# Minibinder variants against a Bacillus YopX domain protein

The target was a YopX protein domain-containing protein from Bacillus.

Target sequence: MIKFRAYDKHRKVMCDVLNINFDSDIIHIKNPKTNEYWGRELKELNMLQFIGQNDSKGAKIYEGDIIETSQYRWVVEPIGSRDRDGQIGICVSVNGNGENWPVDESILSGTVIGNIFVNPELLEN

Starting binder sequence: MTQQEFFEYLKKEAFERLAKAFREENGVELDEEDEEQIREYLRENIIEIIAAFRGGSFKPRTLKRRR

Computed backbone of the complex, before any changes:
Amino acid sequence: MIKFRAYDKHRKVMCDVLNINFDSDIIHIKNPKTNEYWGRELKELNMLQFIGQNDSKGAKIYEGDIIETSQYRWVVEPIGSRDRDGQIGICVSVNGNGENWPVDESILSGTVIGNIFVNPELLEN
Amino acid sequence: MTQQEFFEYLKKEAFERLAKAFREENGVELDEEDEEQIREYLRENIIEIIAAFRGGSFKPRTLKRRR
């Protein structure tokens, strides 16, 4: 399944991506909380891809998400930034030494608690 | 590379890879109608193509000439 979110830098909200107009380069996005929708140029957004995996509660995991496990909080890295084996994505610990870890069963047992765009406060100890 | 620079690169590169595959499959040089067929494919599949490029896995579909 291929799915994107986009953080709107102007309105500071996380949105669902509805479509991308190839000719105009306008990306149509929707705030899922209000059902408002509008267009943005790509430079006004941070595009964030579904990594193909769900957390322990069935929530889709996206690039930039913060996952809480029993020991650490983890930030999901952009797809393809570190590992190209066709494996699941990579995440980086927040409250440790920035340790890298594959998004495996130990990570998937956690829950998404926010993302680095809407919830930067979650990156603080 | 900015996301805007990436998108511009992607559109050009995806077109070129599809055009190469099209020439090879059909044994022809592209005319304007063939190029429009490739652009139509890009429009219809842009989200999937973006995802494939970001993952480093884009393999151009081999399109058959419609005429």

Every structure and change in binding described here was computed, and none was measured.

## I46G

The candidate carrying I46G came out behind the starting binder in the prediction. In the binder's second helix, I46 had rested against target I20 and F22. With glycine there, the binder could not be placed reliably. Lost hydrophobic contact or a more flexible helix may have been the cost in this sequence.

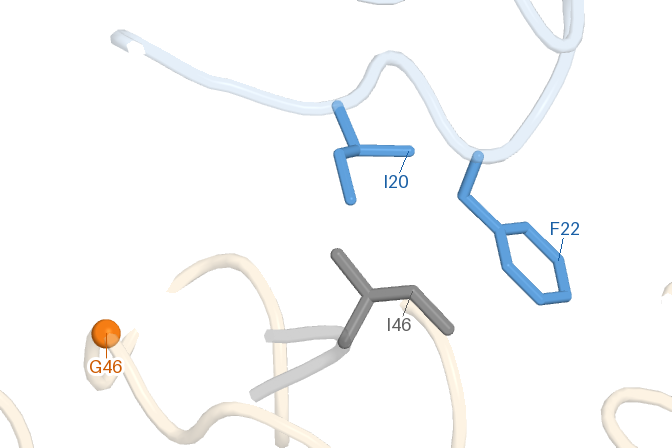
I46G laid onto the earlier pose, with the old side chain gray, the new residue orange, and target I20 and F22 blue. The close-ups each come from a single predicted structure, whose polar contacts are dashed; a bond that most other predictions lack is treated as absent in the text.

## I50L

Swapping in I50L, also in helix 2, had a positive predicted effect. Both isomers lay against target F4, while binder Q3 lost its packing against target M47. These contacts do not explain the gain, though leucine may fit the site or the helix better than beta-branched isoleucine. This candidate became the parent sequence for the next swap.

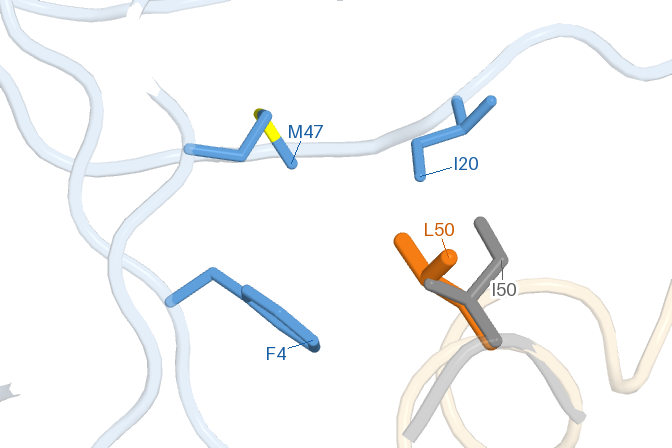
I50L with target F4, I20 and M47.

## R54I

With R54I, the candidate ranked far worse than the parent sequence. R54, in helix 2, had leaned on target F4 and formed a salt bridge with target E63. Isoleucine offers a nonpolar surface but lacks arginine's reach and charge, a plausible reason why no dependable complex emerged.

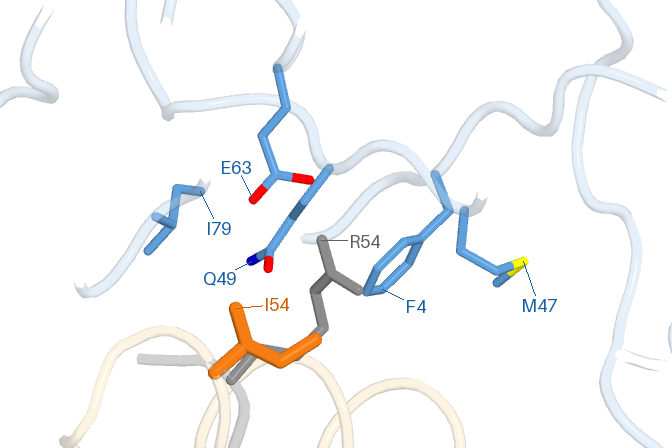
R54I overlaid on the earlier pose, near target F4, Q49 and E63.

## E8D and G55S

E8D in helix 1 and G55S in helix 2 together improved the modelled interface greatly. E8 had made no steady contact in the parent sequence, whereas D8 sat near the like charge of target D25. S55 kept glycine's faint contact with target I79 and also brushed target G80.

Neither local change looks like a large gain. Elsewhere, however, binder Q4 gained a hydrogen bond to target D25, and binder Q3 traded packing against target L42 for a hydrogen bond to its backbone. Helix 1 may have settled more favorably, but neither swap can be credited alone. Both entered the parent sequence.

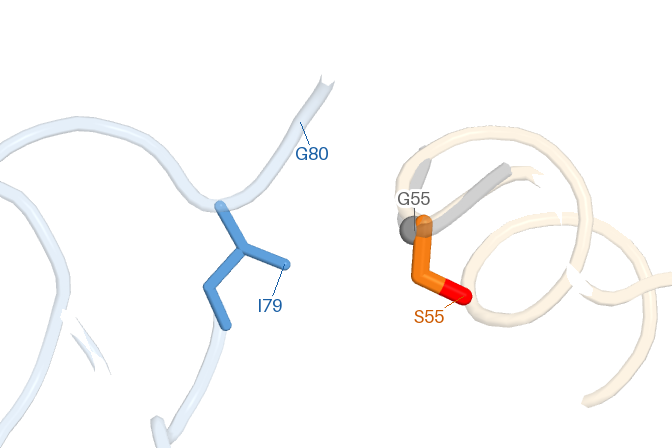
G55S beside target I79 and G80.

## R43S

The predicted effect of R43S was strongly negative. From helix 2, R43 had lain against target F22 and D23 and made a salt bridge with the aspartate. Serine only grazed target F22, and was probably too short to replace the packing, besides lacking the charge.

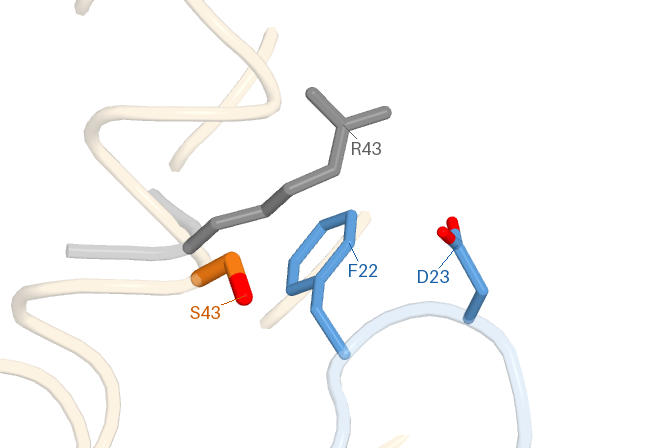
R43S with target F22 and D23.

## I46K

I46K came out far behind in the prediction. It put a charged side chain where isoleucine had met the nonpolar target residues I20 and F22, and the binder's placement became uncertain. Burying lysine's amino group there without an acidic partner would likely be costly.

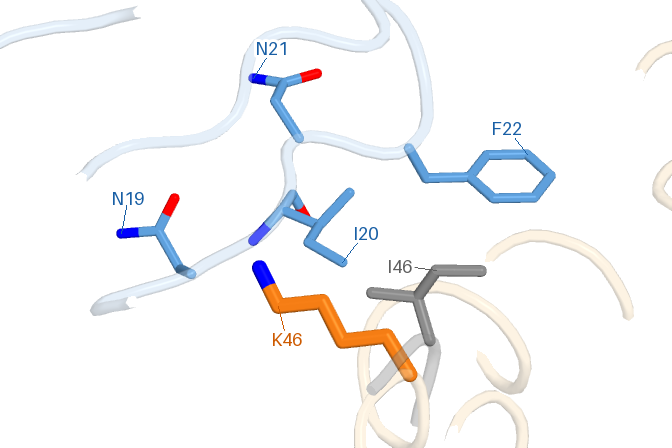
I46K set onto the earlier pose, alongside target N19, I20, N21 and F22.

## Q3R and R43Y

A candidate combining Q3R with R43Y ranked far worse. Near the start of helix 1, Q3 had hydrogen-bonded to the target backbone at L42, L45 and M47. Its amide can both donate and accept hydrogen bonds, whereas arginine's side chain only donates. Tyrosine, meanwhile, could not reproduce the salt bridge from R43 to target D23. No reliable arrangement was found, and either swap could have been responsible.

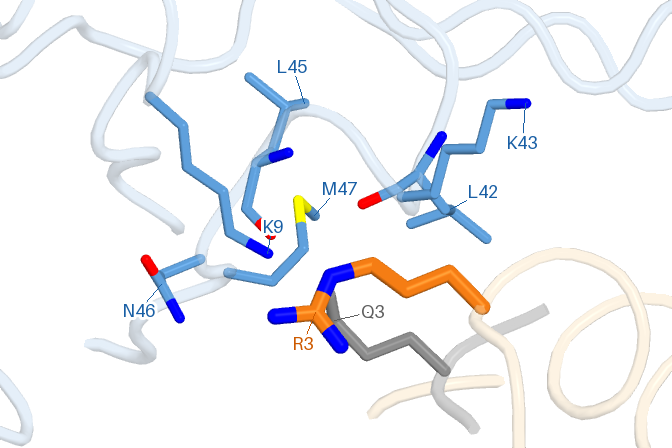
Q3R superimposed on the earlier pose, near target L42, L45 and M47.

## F7K and R43N

Under F7K and R43N, the modelled interface deteriorated severely, leaving no well-defined binding mode. F7 in helix 1 had nestled against target I20, D25 and L42, a largely hydrophobic setting that presumably suits a ring better than a lysine. Asparagine also removed the charge that had paired with target D23. Their separate costs were not resolved.

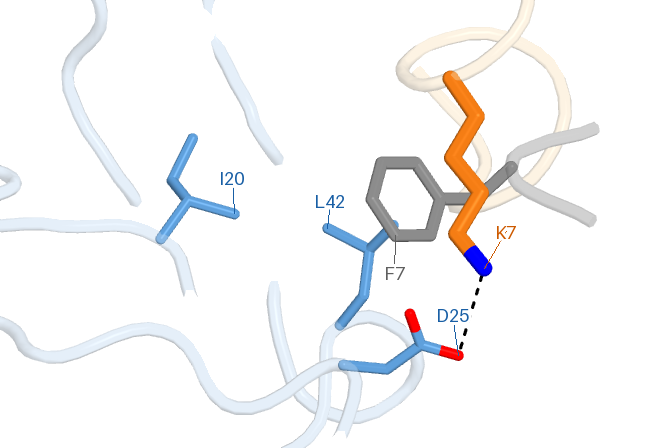
F7K with target I20, D25 and L42.

## K11S and R54Q

Pairing K11S with R54Q had a large negative predicted effect. K11 in helix 1 had touched target F22, hydrogen-bonded to its backbone and formed a salt bridge with target D25. R54 had contacted target F4, hydrogen-bonded to target Q49 and paired with target E63. The candidate could not be positioned with confidence, perhaps because shorter, neutral residues left both helices without these links to target acids.

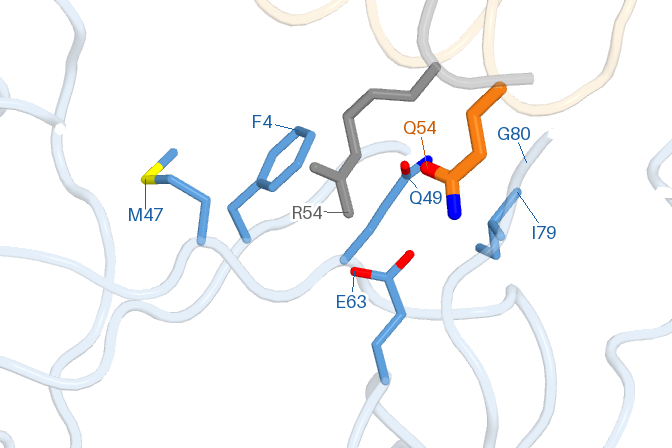
R54Q laid over the earlier pose, near target F4, Q49 and E63.

## S55M

S55M ranked about level with the parent sequence, which kept its serine. S55 had skimmed target I79 and G80, and methionine made similarly faint contact with target Q49 and I79. The longer side chain apparently found little to grip at this edge of the interface.

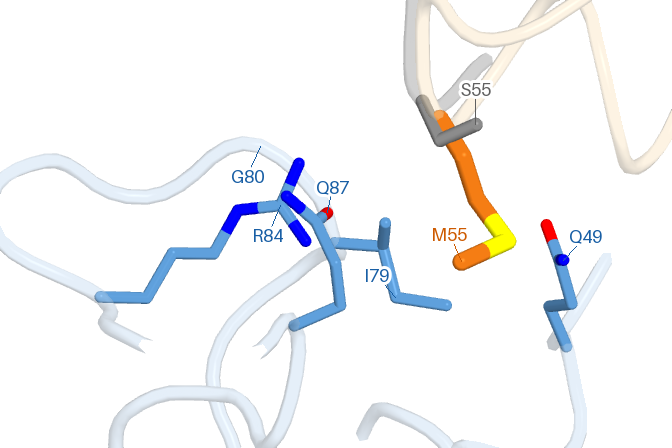
S55M among target Q49, I79, G80, R84 and Q87.

## L10V and L50F

The candidate with L10V and L50F came out behind in the prediction. Neither leucine nor valine at position 10, in helix 1, touched the target consistently, and F50 met target F4 as L50 had. The contacts leave the decline unexplained, although the larger ring may have fitted less comfortably.

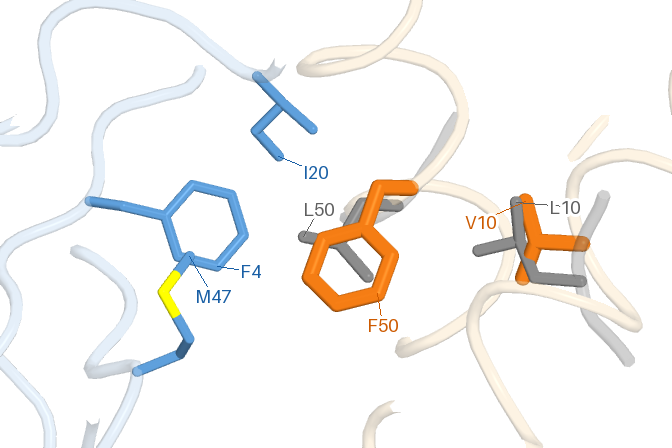
L50F and L10V, with target F4, I20 and M47.

## R54E and S55G

With R54E and S55G, the modelled interface deteriorated sharply and the binder shifted. E54 lost arginine's contacts with target F4, Q49 and E63 and ended up near another negative charge, target D85. G55 made no lasting contact.

Binder I47 and L50 came away from target F4, and binder R43 from target F22. New packing of binder F6 against target F4 and Q49, and of binder Q3 against target L42, did not compensate. Charge reversal is a plausible cause, though the return to glycine may have contributed.

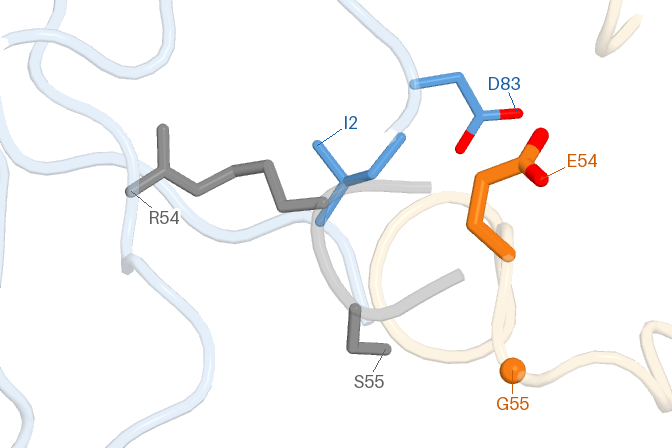
R54E and S55G with target I2 and D83, the old binder laid onto the new pose.

## Q4I

Q4I, in helix 1, ranked far worse. Glutamine's hydrogen bond to target D25 gave way to isoleucine resting against target K43. Binder Q3 also lost its hydrogen bond to the backbone of target L42 and packed against that residue instead. A branched, nonpolar side chain seems to have suited this partly charged spot poorly.

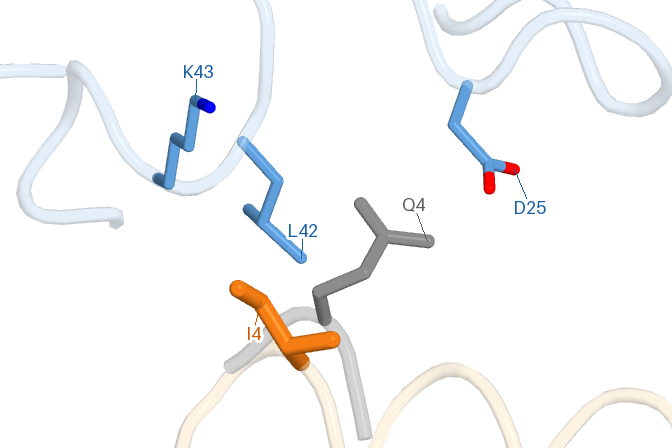
Q4I with target D25, L42 and K43.

## A51Y

For A51Y in helix 2, the predicted effect was negative. Tyrosine retained alanine's contacts with target I2 and F4 and reached target Q49 as well. The added contact brought no advantage, possibly because a small side chain lets the helix lie closer to the target.

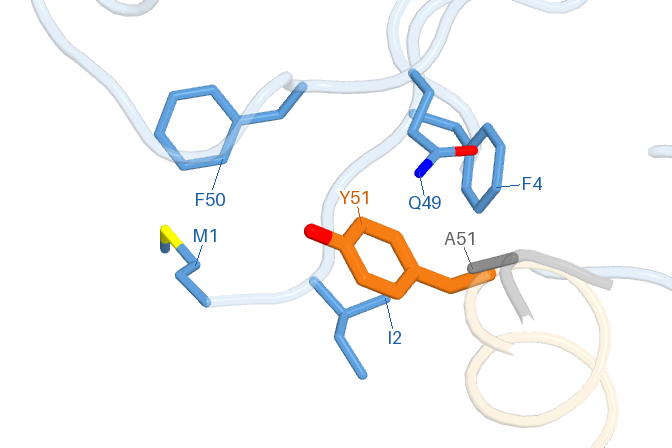
A51Y among target M1, I2, F4, Q49 and F50.

## Q3R and L50I

Together, Q3R and L50I fell far behind in the prediction and gave no trustworthy placement. Q3R again removed the amide that had bonded to the target backbone, while L50I undid the earlier favorable swap beside target F4. Both may have hurt, but Q3R was not examined alone.

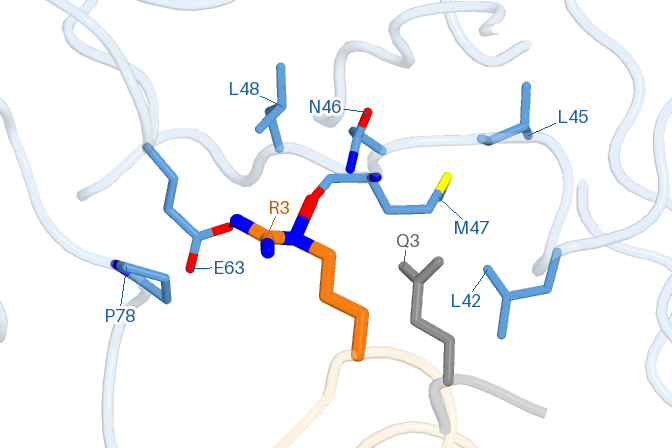
Q3R with nearby target residues including L42, L45 and M47.

## E48R and A51L

The helix 2 swaps E48R and A51L produced a candidate that ranked far worse. E48 had only brushed target I2, while A51 had fitted against target I2 and F4. Crowding by leucine would agree with the A51Y result, but the new geometry was uncertain and the charge reversal at position 48 could also have mattered.

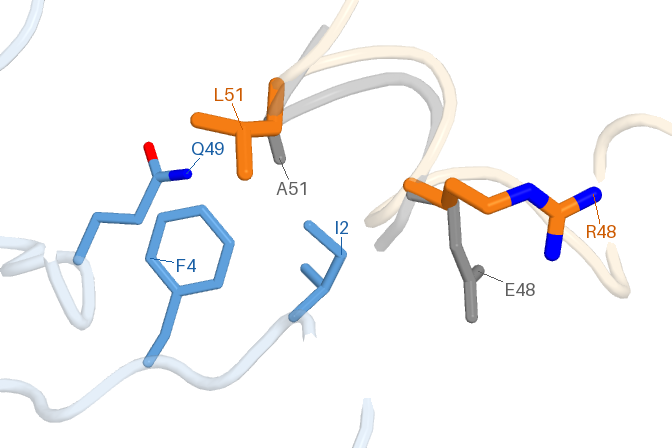
A51L and E48R overlaid on the earlier pose, with target I2, F4 and Q49.

## F7H

F7H had a strongly negative predicted effect, and no convincing complex formed in the model. Histidine is aromatic, but smaller and more polar than the phenylalanine that had sat against target I20, D25 and L42. This single swap suggests that the site needs a hydrophobic surface, and that a ring alone is insufficient.

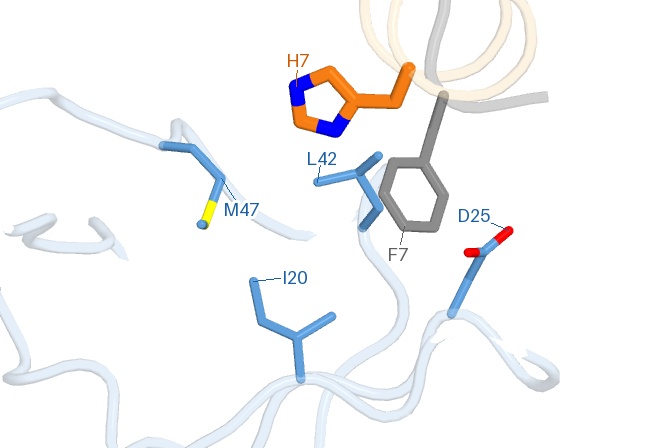
F7H with target I20, D25, L42 and M47.

## L10V and I46G

Combined, L10V and I46G came out ahead in the prediction, and both joined the parent sequence. V10 touched target F22, whereas L10 had lacked a steady contact. G46 gave up isoleucine's packing against target I20 and F22 but formed a backbone-to-backbone hydrogen bond with target I20. Removing the side chain probably let the main chains approach.

Binder Q3 gained packing against target L42 and M47, and binder Q4 against target L42. The hydrogen bonds from Q3 to the target L42 backbone and from Q4 to target D25 disappeared, so neither was indispensable. Binder D8 also no longer sat near the like charge of target D25.

I46G alone had ranked worse in the starting binder, as had L10V alongside L50F. The swaps may have complemented each other, or the intervening changes at positions 8, 50 and 55 may have made glycine acceptable.

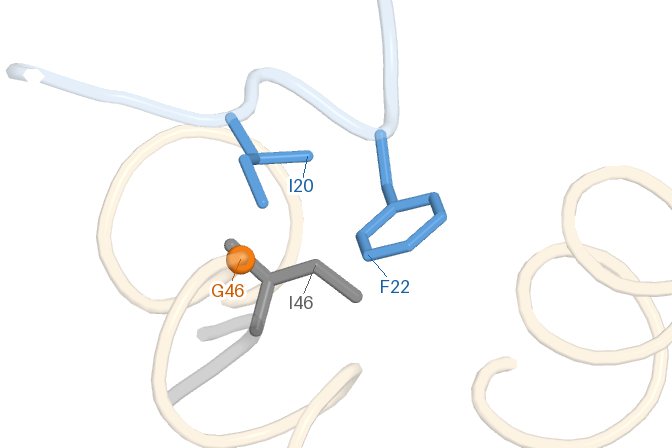
I46G beside target I20 and F22.

## K11I

The modelled interface deteriorated with K11I. Lysine had hydrogen-bonded to the backbone of target F22 and D23, lain against target F22 and D25, and made a salt bridge with the latter. Isoleucine kept only the packing against target F22. The polar losses probably outweighed new packing between binder R54 and target Q49, and K11 was retained.

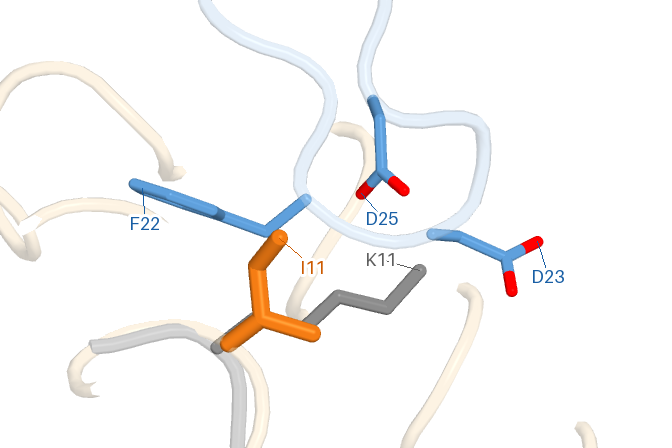
K11I with target F22, D23 and D25.

## The final design and what the target wants

The best candidate overall carried E8D, L10V, I46G, I50L and G55S. It ranked far better than the starting binder, and its interface was predicted with confidence.

Final binder sequence: MTQQEFFDYVKKEAFERLAKAFREENGVELDEEDEEQIREYLRENGIEILAAFRSGSFKPRTLKRRR

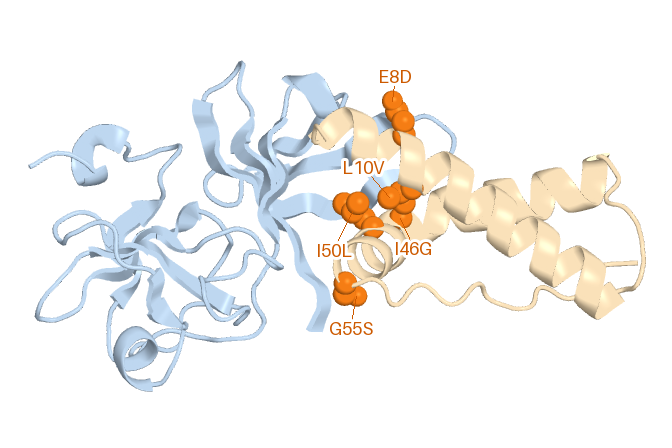
The final complex, with the target pale blue, the binder pale orange and side chains that differ from the start as orange spheres.

The predictions favor a binder that covers target F4, I20 and F22 with well-fitted nonpolar side chains. In helix 1, that means phenylalanine at position 7, which finally contacted target I20, F22, I27 and L42. In helix 2, it means leucine at 50 and a small alanine at 51. Binder L42, I47 and I49 added to this surface but were never varied. Glycine at 46, bonded to the target backbone, was favored only in the later sequence, with valine at 10.

Around this core, the predictions favor long, positive side chains facing the target's acids: binder K11 with target D25, R43 with target D23, and R54 with target E63. They also support glutamine at 4 and, on the weaker evidence of paired swaps, at 3, where it bonded to the target backbone. Position 55 accepted serine or methionine about equally.

The changes to avoid, by these predictions, are removing or reversing those positive charges, making position 7 polar, putting lysine at 46 or isoleucine at 4, and adding bulk at 51 and possibly 50.